# One Mutation at a Time: A Nanobody Against a GntR-Family Regulator

The target is a bacterial transcriptional regulator of the GntR family, a group of proteins that control genes by binding DNA. The sequence may cover only one domain of it.

Target sequence: MEIVISNSSGKPIYEQIADQLRAAVLAGDLCAGEQLPSIRSLATSLRISAITTKRAYAELEAQGILETVPGKGCFVAGVDPGLLREEQLRRVEAALAQAVTVARTAAIDSQQLHEMLDLILEEEH

The binder is a nanobody, a single antibody domain that meets its target mainly through three loops, CDR1 to CDR3. Residues are numbered sequentially along each chain.

Starting nanobody: QVQLVESGGGLVQAGDSLTLSCAASGRTSIIKTVGWFRQHPGKEREFVASIALVLNLTYYADSVKGRFTISRDDVKNMVYLQMNSLKPEDTAVYYCAAGRGTVIDPDPSYFDYWGQGTQVTVSS

Here is the predicted structure of the unmutated complex.
């Protein structure tokens, strides 16, 4: 994934960074115990202030997404299993909604869509 | 474990461009960051550039910023260092390095795996 900062989004930059990092953690793209960039290095890479980056990390720590270990750095915390499950379900639901939209455009009915899903599931195992 | 192999080094003239490649093999799924370091004769390795693969974050040493670009090809498990406007002081052995954390900081202790190095020589 790539962190995208938008001046037109209506959200403060620190919130945009925090939301994207949280999504990556809850999606499993960033794993528990994984070390993250220092505040200084992330700020330099994104071409933003260290104050903005520190606020994003502080927000994520307050939410239990990140954990600072003094003298070591900032790490992905062990997150609540319920939050992980919710994000996983949301991702599956979004993919299914897109598939339904495409199927309706192609006049693929419910029975055929179920059959297609069954075949995809069987192909994996 | 993880093996890194650099390529693309050579002899060039000042002002020329050169692309270094780093091919990763083995358990490449554990690699979260790739960096380039270089070593001048008689000196310690110095940081050049790094890329965090999950977040697509890049970080450059001041001495190369604007001239060098780090990039990747996830399909081929390749990371590249495009070196433009080369200067004689860029002459060094260039090392590819990989780390298991999403850390782009210039500290070599964050990098667990290292390649054998490739020589870049820039004549005036």
């Amino acid at each position: 994934m790539e962190i995208v900062i938008s001046n037109s989004s209506g959200k403060p930059i620190y919130e945009q960074i925090a939301d994207q990092l949280r999504a990556a953690v809850l999606a499993g793209d960033l794993c528990a115990g994984e070390q993250l960039p220092s505040i200084r290095s992330l700020a330099t890479s994104l071409r933003i202030s260290a104050i903005t980056t520190k606020r994003a990390y502080a927000e994520l720590e307050a939410q239990g997404i990140l954990e600072t270990v003094p003298g070591k750095g900032c790490f992905v915390a062990g997150v609540d299993p319920g939050l992980l499950r919710e994000e996983q379900l949301r991702r599956v639901e979004a993919a299914l909604a897109q598939a339904v939209t495409v199927a309706r455009t192609a006049a693929i009915d419910s029975q055929q869509l179920h059959e297609m899903l069954d075949l995809i599931l069987e192909e994996e195992h | 474990q993880v093996q890194l192999v650099e390529s693309g080094g050579g002899l060039v003239q000042a002002g020329d461009s050169l692309t270094l490649s780093c091919a990763a093999s083995g358990r490449t799924s554990i690699i979260k960051t790739v960096g380039w370091f270089r070593q001048h004769p008689g000196k310690e390795r110095e940081f050049v550039a790094s890329i965090a693969l999950v977040l697509n974050l890049t970080y450059y040493a001041d001495s190369v910023k604007g001239r060098f670009t780090i990039s990747r090809d996830d399909v081929k498990n390749m990371v590249y260092l495009q070196m433009n406007s080369l200067k004689p002081e860029d002459t060094a052995v260039y090392y590819c390095a990989a780390g298991r954390g999403t850390v782009i900081d210039p500290d070599p202790s964050y990098f667990d795996y290292w390649g054998q190095g490739t020589q870049v020589t820039v004549s005036s």

The structures and the binding outcomes alike were computed from models; none has been tested in the laboratory.

The modelled site combined a greasy surface (target L21, L30, L42 and L46) with a polar stretch (target E34, Q35, S38, S41 and S45). In the starting nanobody, CDR2 residues L55 and L57 covered greasy patches, while CDR3 residues T102 and D105 hydrogen-bonded to E34 and to S38 and S41. K32 in CDR1 lay against E34. Each candidate below was compared with the template, meaning the best design so far.

## 1. L57I

Binder L57, in CDR2, rested on target L42 and L46. The mutation swapped one greasy side chain for another of equal size but different branching.

L57I: predicted binding deteriorated versus the template, which was kept. The model gave no reliable placement for I57. Size and polarity hardly changed, so the side chain's shape may be what mattered.

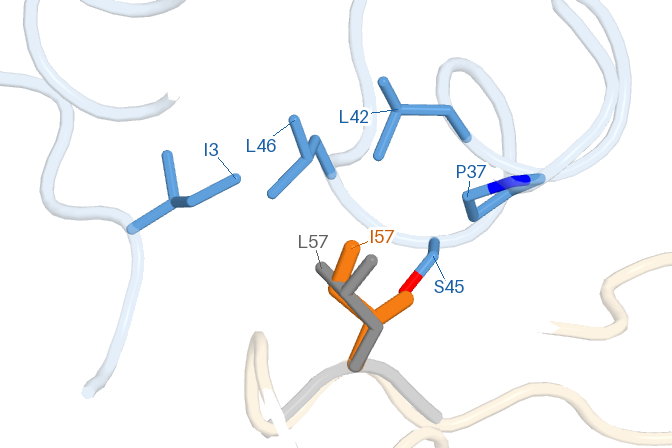
Close-up of L57I laid onto the earlier pose, with the old side chain gray, the new one orange, and target residues including L42 and L46 blue. Here and below, any dashes link polar atoms that lie close in one sampled model; a bond that most other predictions lack is treated as absent in the text.

## 2. G101N

Binder G101, in CDR3, has no side chain and only grazed target E34 and Q35. Asparagine brought a polar one.

Of the two, the template and the G101N variant, the better predicted binder was the variant, and it became the new template. The N101 side chain hydrogen-bonded to the backbone of target Q35 and lay against that residue. Neighboring T102 also gained contact with target L36. A polar group where there had been none probably explains the gain.

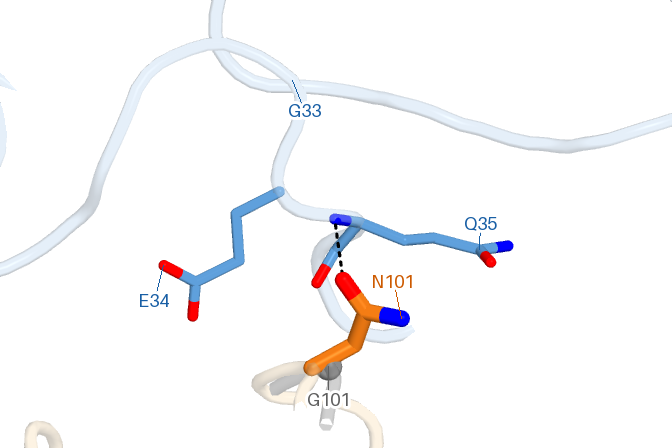
Close-up of G101N beside target E34 and Q35.

## 3. L57S, T58N and Y110N

In the template, binder L57 covered target L42, S45 and L46. T58 hydrogen-bonded to target S45 through its own backbone, and Y110, in CDR3, skimmed target Q35 and K72. All three mutations put in small or medium polar side chains.

Per the model, the trio probably lowered affinity by a large margin, and the template stayed. None of the new residues had a dependable position. Losing the greasy L57 side chain may have contributed, but the three changes cannot be separated.

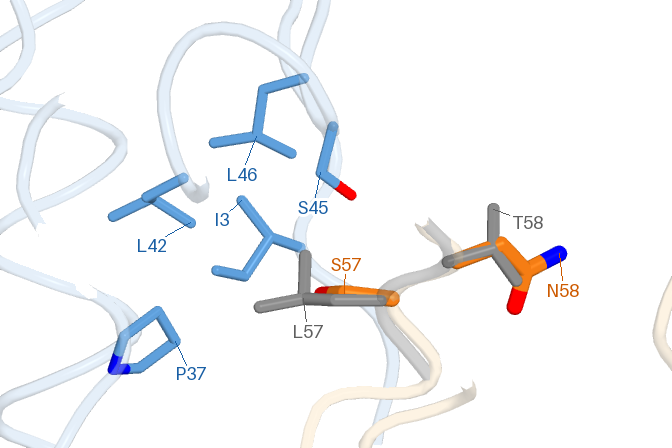
Close-up of L57S and T58N laid onto the earlier pose, near target L42, S45 and L46.

## 4. D105Y

Binder D105, in CDR3, hydrogen-bonded to target S38, at both its side chain and its backbone, and to target S41. Tyrosine is bulkier, aromatic and uncharged.

With D105Y made in this binder, predicted binding to the target went down sharply, so the template did not change. Y105 could not be placed with confidence. Here a single mutation carried the whole effect: tyrosine was probably too large, and lacked the acid group, for this polar spot.

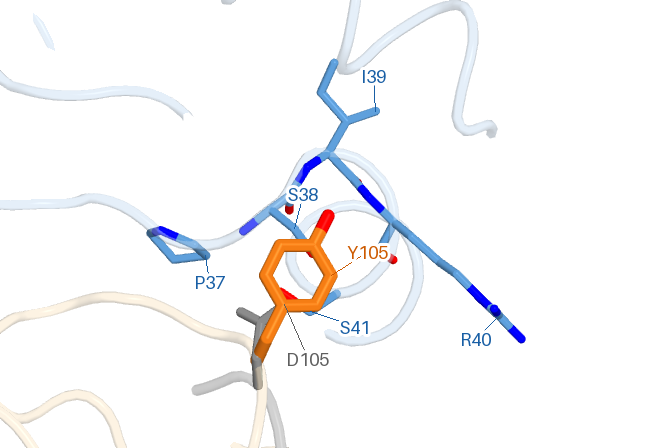
Close-up of D105Y laid onto the earlier pose, near target S38 and S41.

## 5. L55F, Y59N and D105A

Binder L55, in CDR2, nestled against target M1, L21 and L30. Y59 lay on target S41 and T44, and D105 held its hydrogen bonds to S38 and S41. The mutations enlarged the first side chain and shrank the other two.

It was the triple variant whose binding was assessed here, and that binding was predicted to be far weaker than the template's. The template remained. No trustworthy pose emerged. Alanine cannot make the side-chain hydrogen bonds of D105, a likely part of the loss, though its share is unknown.

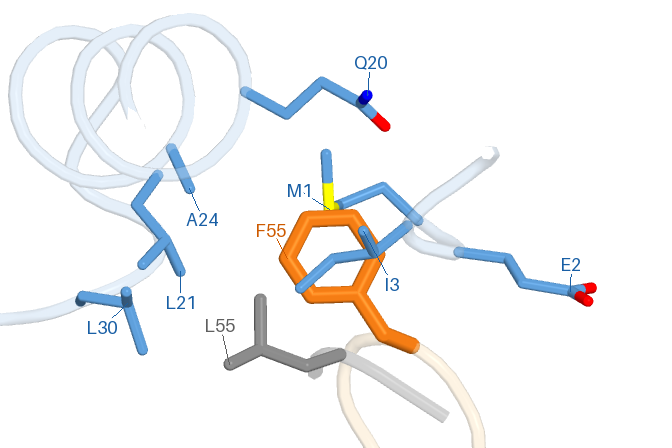
Close-up of L55F laid onto the earlier pose, near target M1, L21 and L30.

## 6. L57V

Binder L57 still covered target L42, S45 and L46. Valine is also greasy, but smaller.

Where L57V was made, this binder's predicted affinity slipped, clearly though not drastically, and the template was retained. V57 had no well-defined pose. The shorter side chain probably filled the greasy patch less completely.

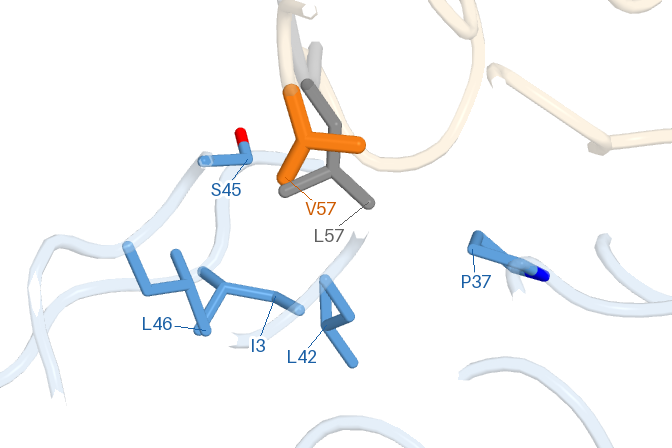
Close-up of L57V near target L42, S45 and L46.

## 7. L57F, T58S and Y59L

These mutations changed three neighbors in CDR2: L57 on target L42, S45 and L46; T58, bonded through its backbone to target S45; and Y59 on target S41 and T44. Phenylalanine added an aromatic ring at 57, while leucine removed one at 59.

L57F, T58S and Y59L: predicted binding deteriorated severely versus the template, which was kept. The new residues' contacts could not be resolved. The larger ring at 57 may have fitted poorly, but the trio does not isolate it.

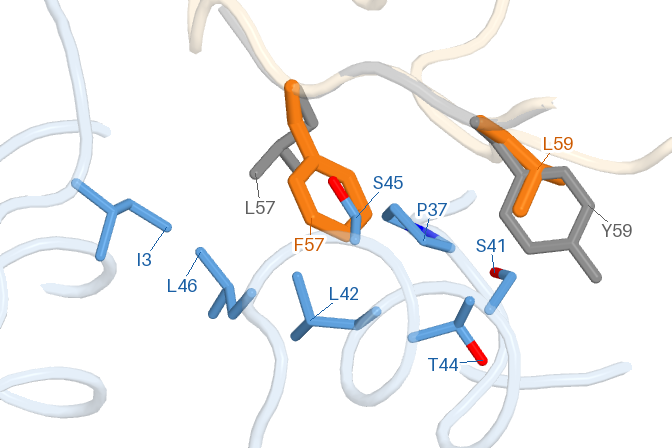
Close-up of L57F and Y59L laid onto the earlier pose, near target S41, L42, T44 and L46.

## 8. L57Y, T102I and V103I

Besides L57, this candidate altered two CDR3 residues. Binder T102 touched target L30 and L36, hydrogen-bonded to E34, and shared a backbone-to-backbone hydrogen bond with Q35. V103 lay against Q35.

Of the two, the template and the triple variant, the better predicted binder was the template, by a wide margin, and it stayed in place. The model did not settle on a pose. Isoleucine at 102 cannot hydrogen-bond to E34 through its side chain, a plausible cost among three changes.

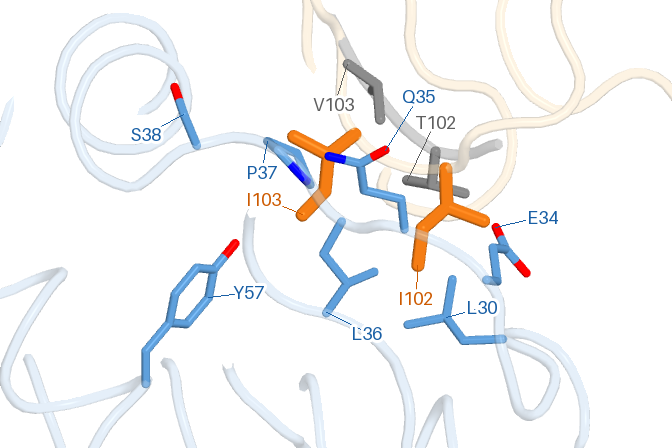
Close-up of T102I and V103I laid onto the earlier pose, near target E34, Q35 and L36.

## 9. N101M, T102I and D105L

All three mutations replaced polar CDR3 side chains with greasy ones. Binder N101 bonded to the backbone of target Q35, T102 to E34, and D105 to S38 and S41.

Per the model, this set probably lowered affinity greatly, leaving the template as it was. No firm placement was found for the new residues. The likely reason is the loss of polar side chains facing polar target groups, though no one position can be blamed.

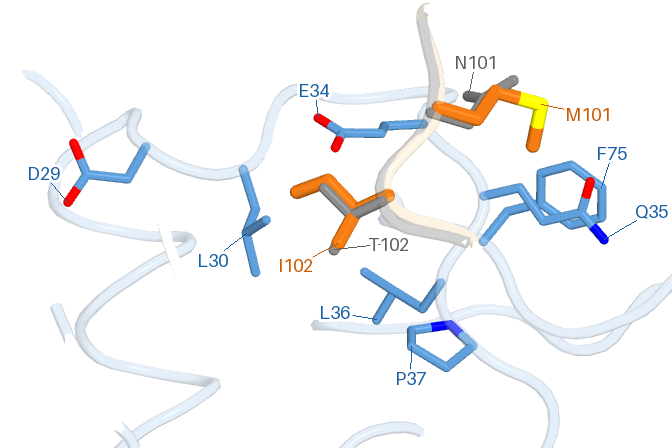
Close-up of N101M and T102I laid onto the earlier pose, near target E34, Q35 and L36.

## 10. L55N, L57M and Y110G

Binder L55 sat on target M1, L21 and L30, and L57 on L42, S45 and L46. Y110 made only marginal contact with Q35 and K72. The mutations made 55 polar, kept 57 greasy but unbranched, and removed the side chain at 110.

With these three made in this binder, predicted binding to the target went down a long way, and the template held. The new contacts remained undefined. Polar asparagine probably suited the greasy surface around L21 and L30 badly, but the other two may have contributed.

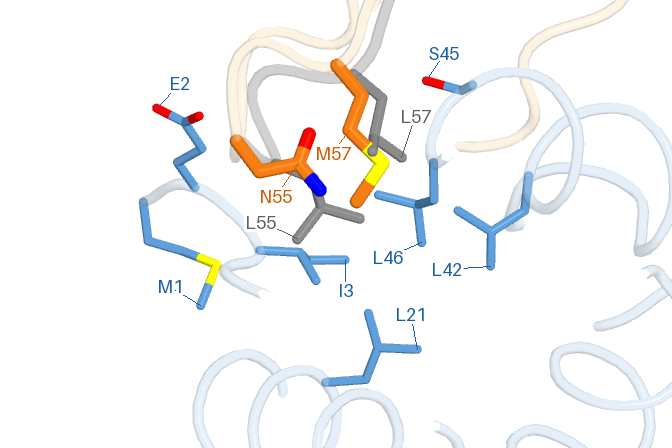
Close-up of L55N and L57M laid onto the earlier pose, near target M1, L21, L42 and L46.

## 11. K32R, Y59D and Y110F

Binder K32, in CDR1, lay against target E34; Y59 covered S41 and T44; Y110 skimmed Q35 and K72. Arginine kept the positive charge at 32, aspartate put a small acid at 59, and phenylalanine dropped a hydroxyl at 110.

It was the triple variant whose binding was assessed here, and that binding was predicted to be weaker than the template's, which stayed. R32 actually gained contacts: a salt bridge with E34 and a hydrogen bond to the backbone of target D29. D59, however, only grazed T44, and F110 only Q35. The lost aromatic surface at 59 may have outweighed the gains at 32.

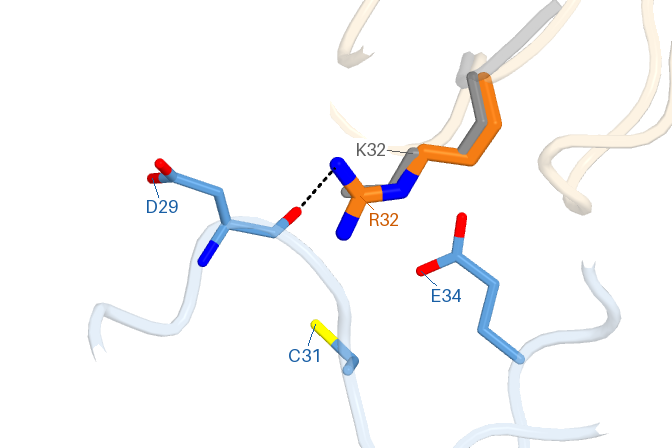
Close-up of K32R near target D29 and E34.

## 12. N56T, L57I and T102H

Binder N56, in CDR2, hydrogen-bonded to target E2. L57 held its greasy patch, and T102 touched L30 and L36 while bonding to E34 and Q35. This candidate brought isoleucine back to 57, alongside threonine at 56 and histidine at 102.

Where these three were made, this binder's predicted affinity climbed, and the variant became the template. The T56 side chain bonded to the backbone of target M1, and I57 touched P37 and L42. H102 kept both hydrogen bonds and added packing against E34, perhaps because its ring is larger. Elsewhere, K32 lost its packing on E34. The credit cannot be divided among the three.

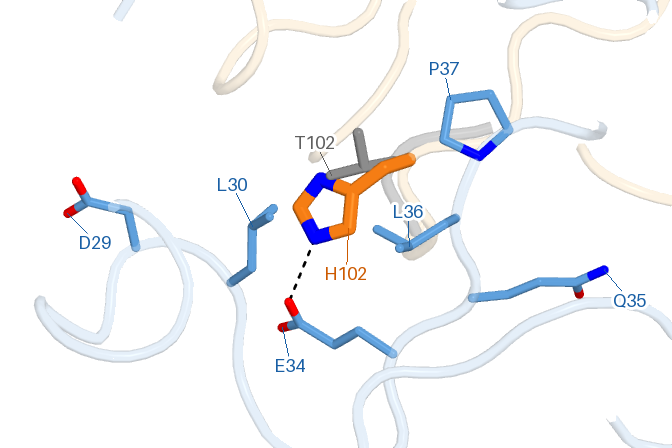
Close-up of T102H near target L30, E34, Q35 and L36.

## 13. V34M, I57L and R100P

Binder I57 touched target P37 and L42. V34, in CDR1, and R100, in CDR3, had no steady contact with the target. The mutations returned leucine to 57 and changed the two non-contacting residues.

V34M, I57L and R100P: predicted binding improved over the template, and the variant replaced it. L57 again covered L42, S45 and L46, while M34 and P100 still made no steady contact. The recovered greasy contact is a likely contributor, but the contacts cannot show what the other two did.

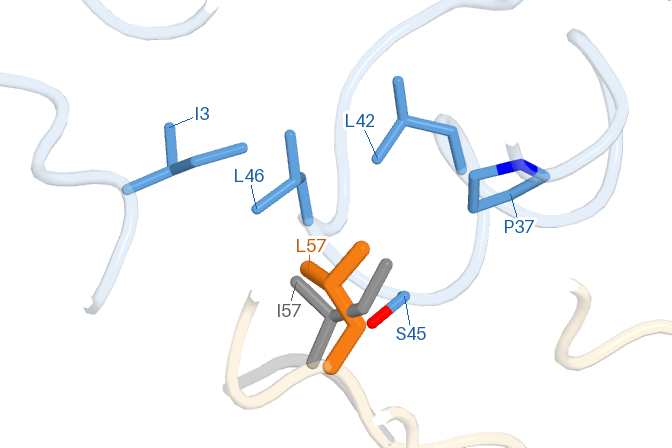
Close-up of I57L near target P37, L42, S45 and L46.

## 14. L57K, N101I and D105E

Binder L57 covered its greasy patch, N101 bonded to the backbone of target Q35, and D105 bonded to S38 and S41. The mutations put a positive charge at 57, a greasy side chain at 101 and a longer acid at 105.

Of the two, the template and this variant, the better predicted binder was the template by far, so it stayed. The new residues had no clear pose. A charged lysine over L42 and L46 was probably unfavorable, though the mutations were not tested apart.

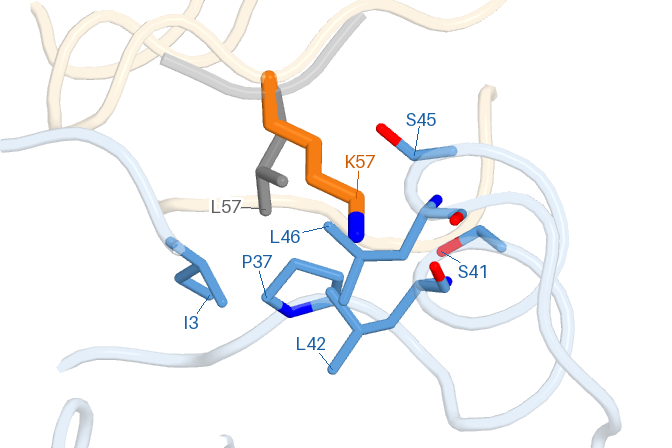
Close-up of L57K laid onto the earlier pose, near target L42, S45 and L46.

## 15. H102N, V103K and I104L

In CDR3, binder H102 touched target L30, E34 and L36 and bonded to E34 and Q35. V103 lay on Q35, and I104 on P37 and S41.

Per the model, the three mutations probably lowered affinity heavily, and the template was kept. Their contacts could not be pinned down. Asparagine offers less surface than histidine, one possible cause among three.

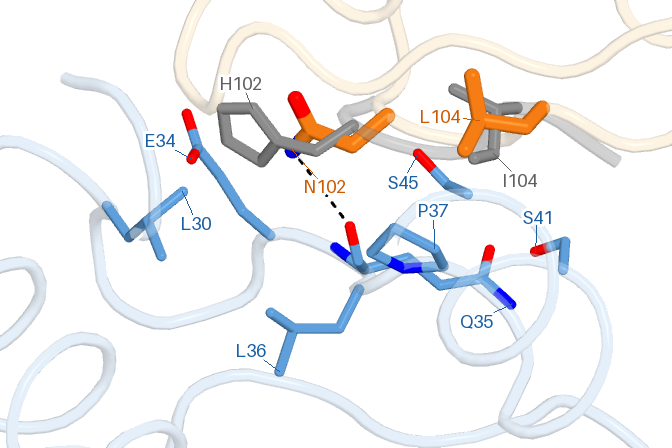
Close-up of H102N and I104L near target L30, E34, L36, P37 and S41.

## 16. T56K, N101H and I104Y

Binder T56 bonded to the backbone of target M1, N101 to that of Q35, and I104 rested on P37 and S41. All three mutations introduced larger side chains.

With these made in this binder, predicted binding to the target went down steeply; the template stood. No convincing pose appeared. The added bulk may have been hard to fit, but which position mattered most is unknown.

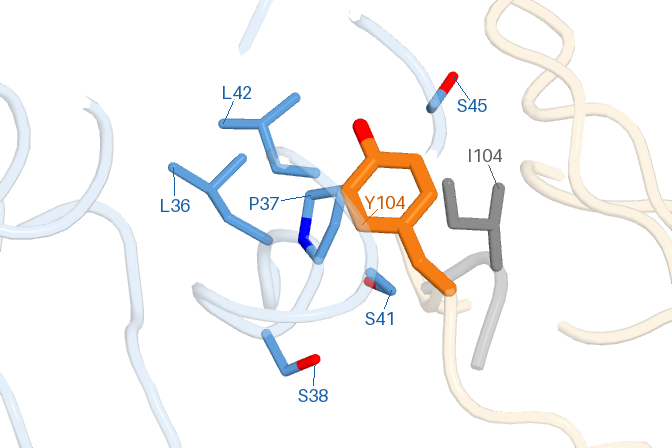
Close-up of I104Y laid onto the earlier pose, near target P37, S38 and S41.

## 17. K32E

By this point binder K32 made only slight contact with target E34. Glutamate reversed its charge.

It was the K32E variant whose binding was assessed here, and that binding was predicted to be far weaker than the template's, which was retained. E32 had no reliable position. As a single mutation, it points to a likely cause: two negative charges, binder E32 and target E34, repelling each other.

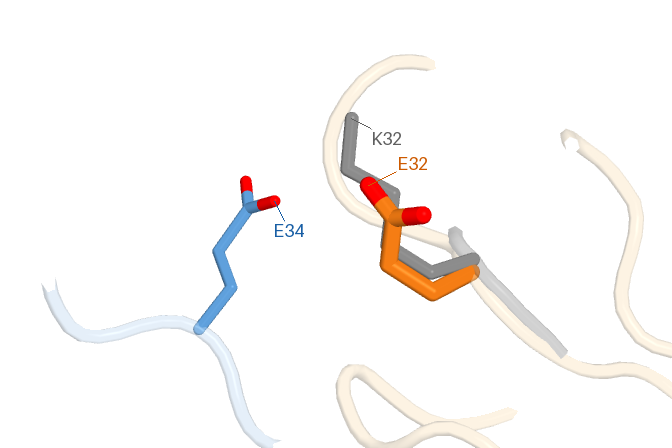
Close-up of K32E laid onto the earlier pose, near target E34.

## The best design

The best design overall was the variant from candidate 13. It differs from the start by V34M, N56T, R100P, G101N and T102H, and was predicted to bind far better.

Final nanobody: QVQLVESGGGLVQAGDSLTLSCAASGRTSIIKTMGWFRQHPGKEREFVASIALVLTLTYYADSVKGRFTISRDDVKNMVYLQMNSLKPEDTAVYYCAAGPNHVIDPDPSYFDYWGQGTQVTVSS

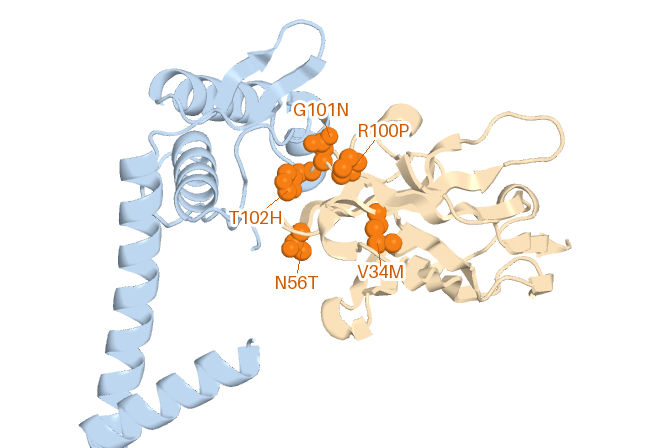
The whole final complex, with the target pale blue, the binder pale orange, and the side chains that differ from the start shown as orange spheres.

## What this target wants from a binder

The predictions favor leucine at binder position 57, over target L42, S45 and L46. Isoleucine and valine were each worse alone; isoleucine was tolerated only within a better trio. Polar, charged, aromatic and methionine replacements all appeared in much weaker groups. Leucine also suits 55, against M1, L21 and L30, although its replacements were never tested singly.

In CDR3, keep aspartate at 105 for S38 and S41: tyrosine alone was very costly, and alanine, leucine and glutamate all sat in failing groups. Asparagine at 101 is the clearest single gain, reaching the backbone of Q35. At 102, the predictions favor a side chain that can hydrogen-bond to E34; histidine came with an improvement, but not alone. Valine at 103 and isoleucine at 104 are best left in place, with less certainty.

In CDR2, threonine at 56 and tyrosine at 59 look favorable, again from grouped evidence. At 32, avoid a negative charge facing E34. Arginine there gained contacts, but its own effect remains unresolved.